Side-chain replacements in a minibinder against an SRPBCC family protein

The target is a bacterial SRPBCC family protein, with this sequence: MHAAKLTKNCIWQEYIFQLYLLRNISSFSVRYTTEVIINLSRIRVIELFDSVSDLERWQPGLKSHRVISGVAGREGCRTELVYEARNGDLVMTETVTKRNFPDEYHTLYESRGVTNQMFNHFSEPEAGRTRWQTVNVFRFRGLMALMAPLMKTAFRKNTLLNMERFKSYAESSTNHL

The starting binder is: MLLDVLSRFFNRFGRFRKTMDPNNPDVETIHHMQKLSDLLDRIIDKAAEGDKEAVEEIEEEIDE

A model of the two together, with the target as the first chain:
Amino acid sequence: MHAAKLTKNCIWQEYIFQLYLLRNISSFSVRYTTEVIINLSRIRVIELFDSVSDLERWQPGLKSHRVISGVAGREGCRTELVYEARNGDLVMTETVTKRNFPDEYHTLYESRGVTNQMFNHFSEPEAGRTRWQTVNVFRFRGLMALMAPLMKTAFRKNTLLNMERFKSYAESSTNHL
Amino acid sequence: MLLDVLSRFFNRFGRFRKTMDPNNPDVETIHHMQKLSDLLDRIIDKAAEGDKEAVEEIEEEIDE
Repeated sequence: MHAAKLTKNCIWQEYIFQLYLLRNISSFSVRYTTEVIINLSRIRVIELFDSVSDLERWQPGLKSHRVISGVAGREGCRTELVYEARNGDLVMTETVTKRNFPDEYHTLYESRGVTNQMFNHFSEPEAGRTRWQTVNVFRFRGLMALMAPLMKTAFRKNTLLNMERFKSYAESSTNHL
Repeated sequence: MLLDVLSRFFNRFGRFRKTMDPNNPDVETIHHMQKLSDLLDRIIDKAAEGDKEAVEEIEEEIDE
């Protein structure tokens, strides 16, 4: 009991200094590329990709979205996204940073301590087949950066899973014709 | 002390990853990272105030 109290007192200054350093110097970036082939024309893929109401149908967990500035889907548009999480909600701001269909569409997502840039490219290497490629850059700041190095594989897998969900939705929607 | 706190944080994060909901894993991960980061921020603030009891309580909360 007494030794434990003395140990805590002796390390207070060093403890505070080390935590302060970790908070002030920590940053970490995760970058990866994912790709899917969708068995639809590029134009059809983009029609489905660009539909706000259709996108909500394949993104489970989204509780609400609200345009906070600009025009929905246009460059510079900022949208508040609220996702349900285990012990509360994750609030993110989406910004459309580039809209250049049919070739590319880019977004920036921001939440406390983290940003994600997502760069989307669409090509049609043969008729009726679209290559959708993404580049994602996550940047973690402060104490969140301590956990980020372990997450690259998980983030990449999750992005690919979401892309496969869209592929399934898109191919099902057109085949239902 | 610092190594113990960091070890508790990585253990808790490791347990979380094993139980992650596959439907929205990025959302759950980012939210969990934010909550753990908030615990560390609270430790820094309480330690700077000299509130040793609060630091001990927050350190115990990490294990939850």

All structures here are computed, and every change in binding is a prediction rather than a measurement.

The first variant is D26N+T29I, in the binder's second helix. D26 hydrogen-bonds to target N158, and T29 rests against target M151 and F155. The pair boosts predicted affinity and is carried forward. N26 adds hydrogen bonds to target T159 and the F155 backbone, while I29 offers the same nonpolar neighbours a more hydrophobic surface. Either could explain the gain.

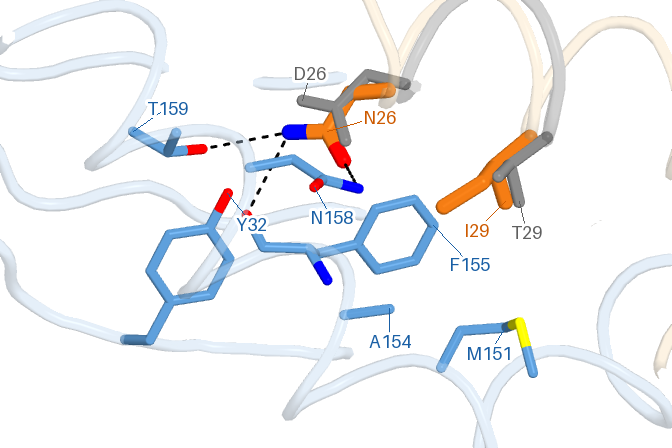
D26N+T29I near target M151, F155, N158 and T159, with old side chains gray, new ones orange and target residues blue. Here and below, any dashes link polar atoms that lie close in one sampled model; some don't hold up in repeat predictions, and the text doesn't count them.

L2I+F13S+E28L alters residues that graze target Y15 and L19, touch M151, and hydrogen-bond to the R86 backbone, respectively. It appears inconsequential for modelled binding and is set aside. S13 loses steady contact and L28 loses the hydrogen bond, perhaps offset by new contacts such as I2 against target L19.

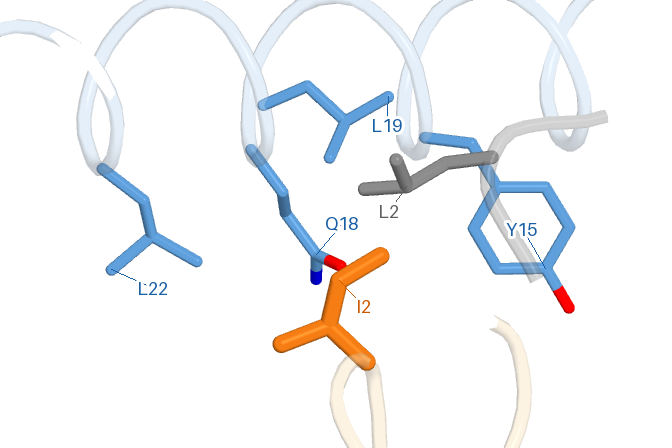
L2I beside target Y15, Q18 and L19.

In N24D+V27A+L36V+S37G, the original V27 touches target Y83 and L90, L36 touches target M147, and the other two make little contact. Introducing these replacements is expected to leave binding intact, and none is kept. D24 gains a salt bridge to target R86 while A27 loses L90, possibly an even trade.

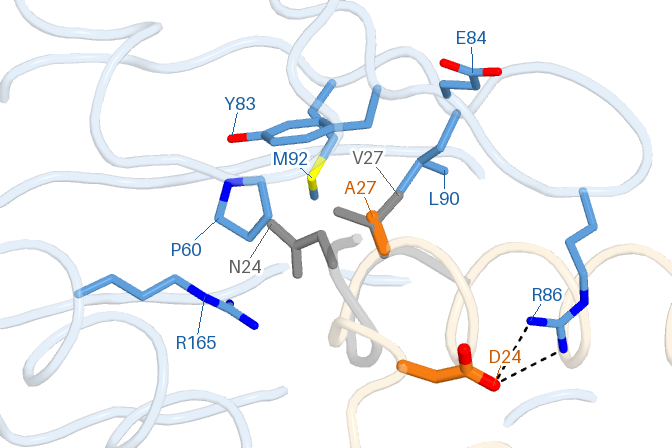
N24D+V27A near target Y83, R86 and L90.

F13L+N23V+N24Q+V27E revisits N24 and V27, along with F13 on target M151 and N23 by target P60 and R165. Predicted binding is essentially unaltered, so the best design so far stands. L13 spreads over target M147, L150 and M151. V23 keeps the backbone hydrogen bond to target R165, and E27 keeps valine's partners, suggesting that both positions are tolerant.

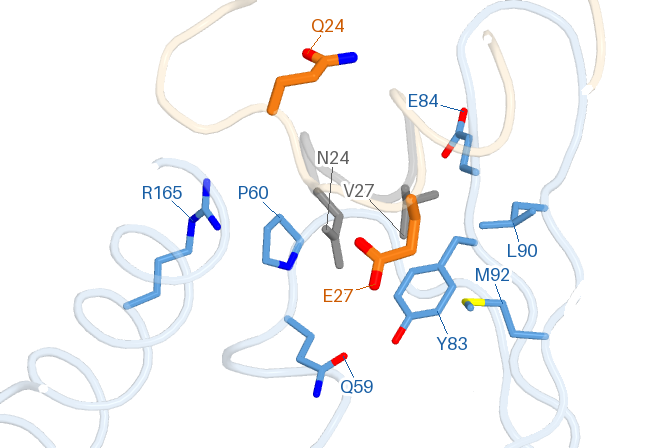
N24Q+V27E near target P60, Y83 and L90.

L2Y+H31N+L36P replaces the loosely engaged L2, plus H31 on target A85 and L36 on target M147. It severely compromises predicted affinity and is dropped. No reliable bound arrangement emerges. Proline may disrupt the second helix, though its effect is not isolated.

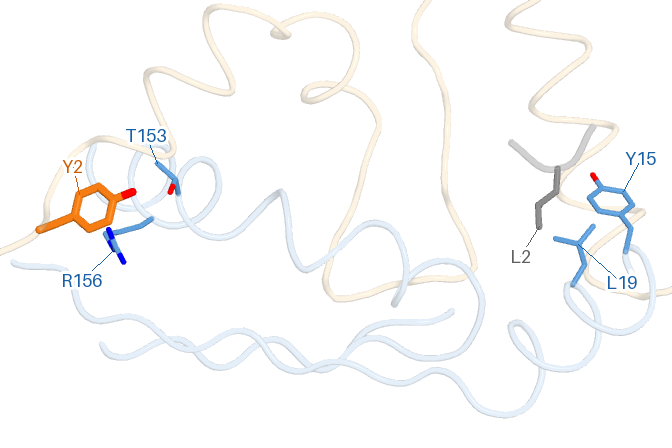
L2Y overlaid on the earlier pose, near target Y15 and L19.

In V5L+H31Q+K35I, H31 again leaves its place against target A85, while the original V5 and K35 only brush target Y15 and N87. The variant appears beneficial to modelled binding and becomes the best design so far. Q31 hydrogen-bonds to the backbone of target N87 and G88, and I35 leans on N87. As L5 remains peripheral, a better hold on this target loop is the likely reason.

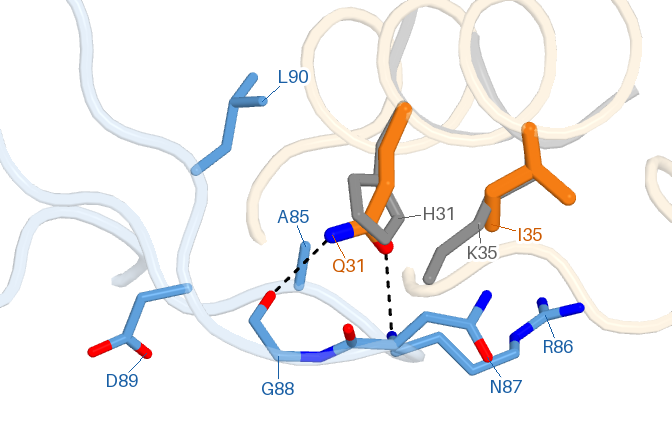
H31Q+K35I beside target A85, N87 and G88.

P25G+V55I changes a loop proline touching target N158 and a third-helix valine touching target W12. Introducing it is predicted to leave binding about the same, and it is not retained. G25 largely loses its contact and I55 stays on the tryptophan, so the proline's packing may matter little.

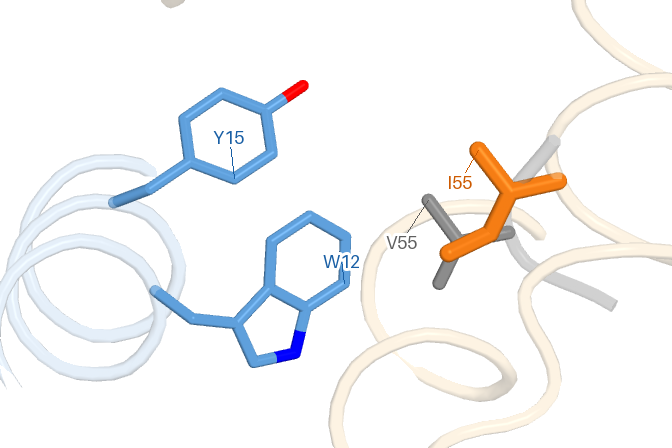
V55I beside target W12 and Y15.

L40D+D45E replaces a leucine skimming target L143 and L146 and an aspartate salt-bridged to target R23. Predicted binding is sharply reduced, and the pair is discarded. The binder cannot be placed with confidence. A charge among nonpolar side chains seems a likelier cause than the conservative D45E.

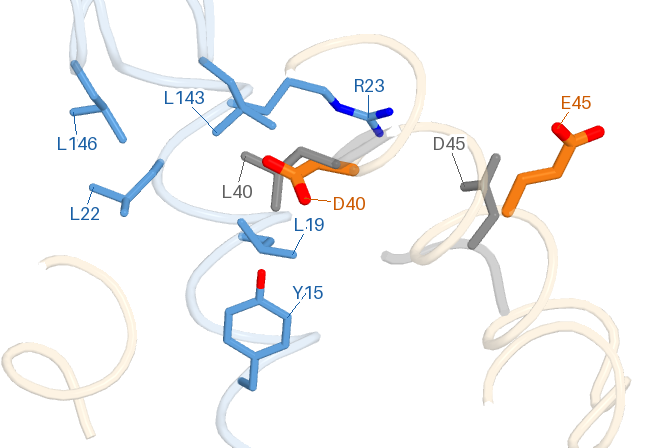
L40D+D45E with target R23, L143 and L146.

Next is F13D+P22E+S37D. F13 lies against target M147 and M151, the P22 backbone bonds to target R165, and S37 touches target L143. The variant compromises computed affinity and is not adopted. E22 and D37 form salt bridges to target R86 and R112, but D13 has no stable contact and binder D38 loses its own bridge to R112. The lost hydrophobic packing may outweigh the new pairings.

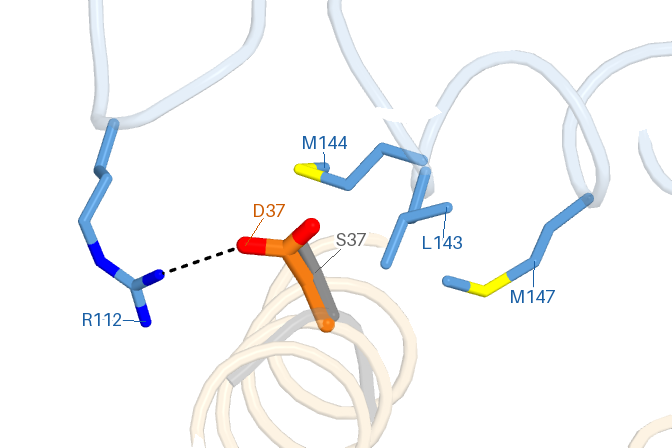
S37D near target R112, L143 and M144.

L5R+L40F+D45N+A47W changes two lightly engaged leucines, the D45 bridge to target R23, and A47 on target W12. It appears detrimental to modelled binding and is left behind. F40 reaches target L19, N45 hydrogen-bonds to target R23, and W47 meets target I16, F17 and Y20. Binder K52 and V55 lose target W12, however, so the added bulk may displace the third helix.

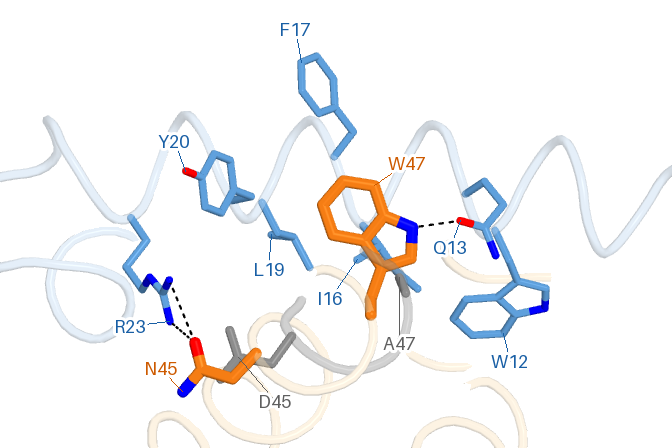
D45N+A47W near target W12, I16, Y20 and R23.

F13D+R17L+P22E+S37D repeats the earlier trio facing target M151, R165 and L143, and also replaces R17, which has no lasting target contact. Introducing all four is predicted to raise binding, and they are carried forward. L17 settles on target M151, D13 now touches target M147 and M151, and both D37 and D38 pair with target R112. Only R17L separates this variant from the trio, so it accounts for the reversal, probably by restoring hydrophobic cover over the methionine.

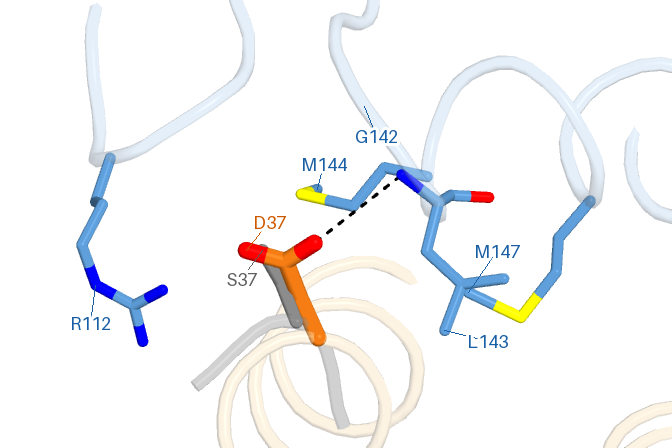
S37D with target R112, M144 and M147.

N23T+Q31E+E59L replaces residues that hydrogen-bond to target R165, the R86 to G88 backbone, and Y15, respectively. Predicted binding is reduced, and the best design so far stays. T23 bonds to target R165 through its backbone, E31 holds the target loop but misses G88, and L59 loses steady contact. The missing hydrogen bonds plausibly explain the decline.

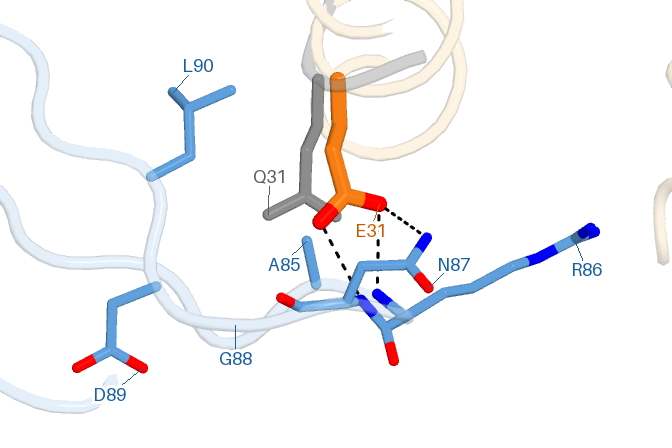
Q31E beside target R86, N87 and G88.

I29F+Q31H+D37S changes I29, set against target M151, A154 and F155, along with Q31 on the target loop and D37 on target R112. It greatly compromises predicted affinity and is rejected. The binder shifts: F29 keeps the same neighbours, H31 retains only the backbone bond to target N87, and S37 has no salt bridge. Crowding and lost polar contacts may both contribute.

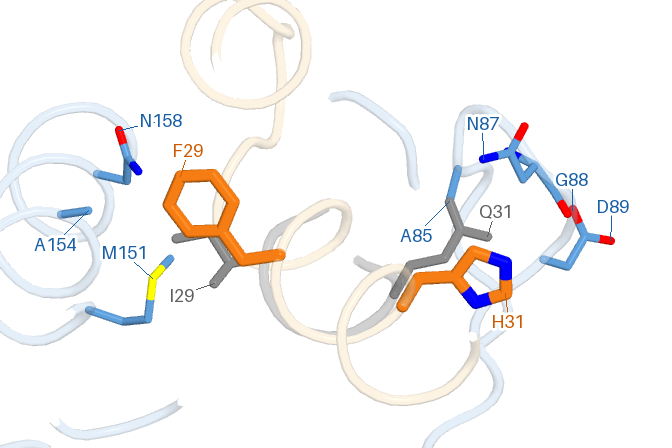
I29F+Q31H near target A85, N87, M151 and A154.

I29F+Q34I replaces the same isoleucine together with Q34, which hydrogen-bonds to target S111 and the R112 backbone. It appears strongly detrimental to modelled binding and is dropped. F29 exchanges target A154 for F140 and M147, and I34 loses those hydrogen bonds. A second large loss suggests that phenylalanine is too bulky here, although it is never tried alone.

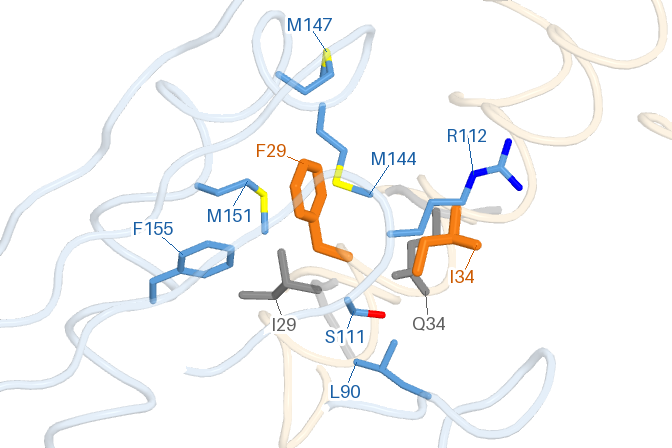
I29F+Q34I near target S111, R112, M151 and F155.

F9N+N26D replaces F9, on target L143, and N26, bonded to target F155, N158 and T159. Introducing the pair is expected to lower binding substantially, and it is not kept. N9 makes no stable contact, and D26 hydrogen-bonds only to target N158. Aspartate cannot donate a hydrogen bond to a backbone carbonyl, which may matter alongside the lost aromatic packing.

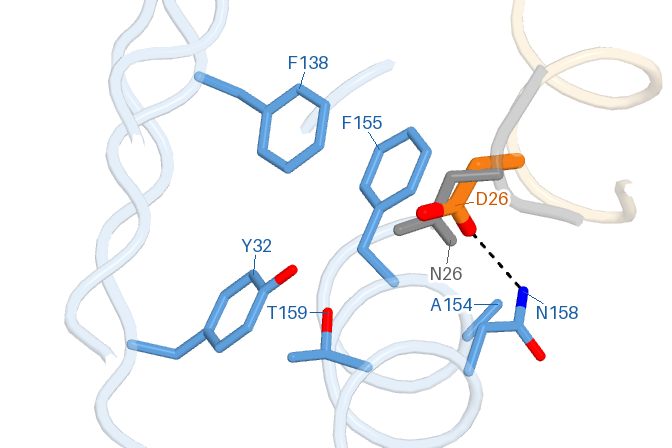
N26D beside target F155, N158 and T159.

The best design overall combines D26N+T29I, V5L+H31Q+K35I and F13D+R17L+P22E+S37D. It is predicted to bind far better than the start, with a confidently modelled interface. Its sequence is: MLLDLLSRFFNRDGRFLKTMDENNPNVEIIQHMQILDDLLDRIIDKAAEGDKEAVEEIEEEIDE

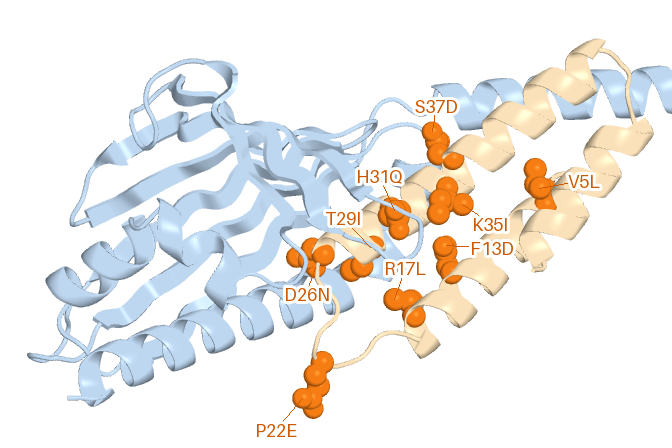
The final complex, with the target pale blue, the binder pale orange and the replaced side chains as orange spheres.

The predictions favor a hydrophobic centre over target M147, M151 and F155, supplied by binder L17, I29, M33 and L36, with F9, F10 and L40 covering the neighbouring target leucines. Around it they favor neutral amides: N26 for target F155, N158 and T159, Q31 for the target's R86 to G88 backbone, and Q34 for target S111 and R112. Acidic binder residues at 37, 38 and 41 complement target R112 and R23. Only L17 has its contribution isolated, and only in one background, so the other preferences are inferred from contacts and grouped replacements.

Binder positions 24, 25, 27 and 55 appear tolerant of the replacements tried. The predictions argue against proline within the second helix, a charge at 40, large aromatics at 29 or 47, and aspartate at 13 without a nearby hydrophobic residue such as L17.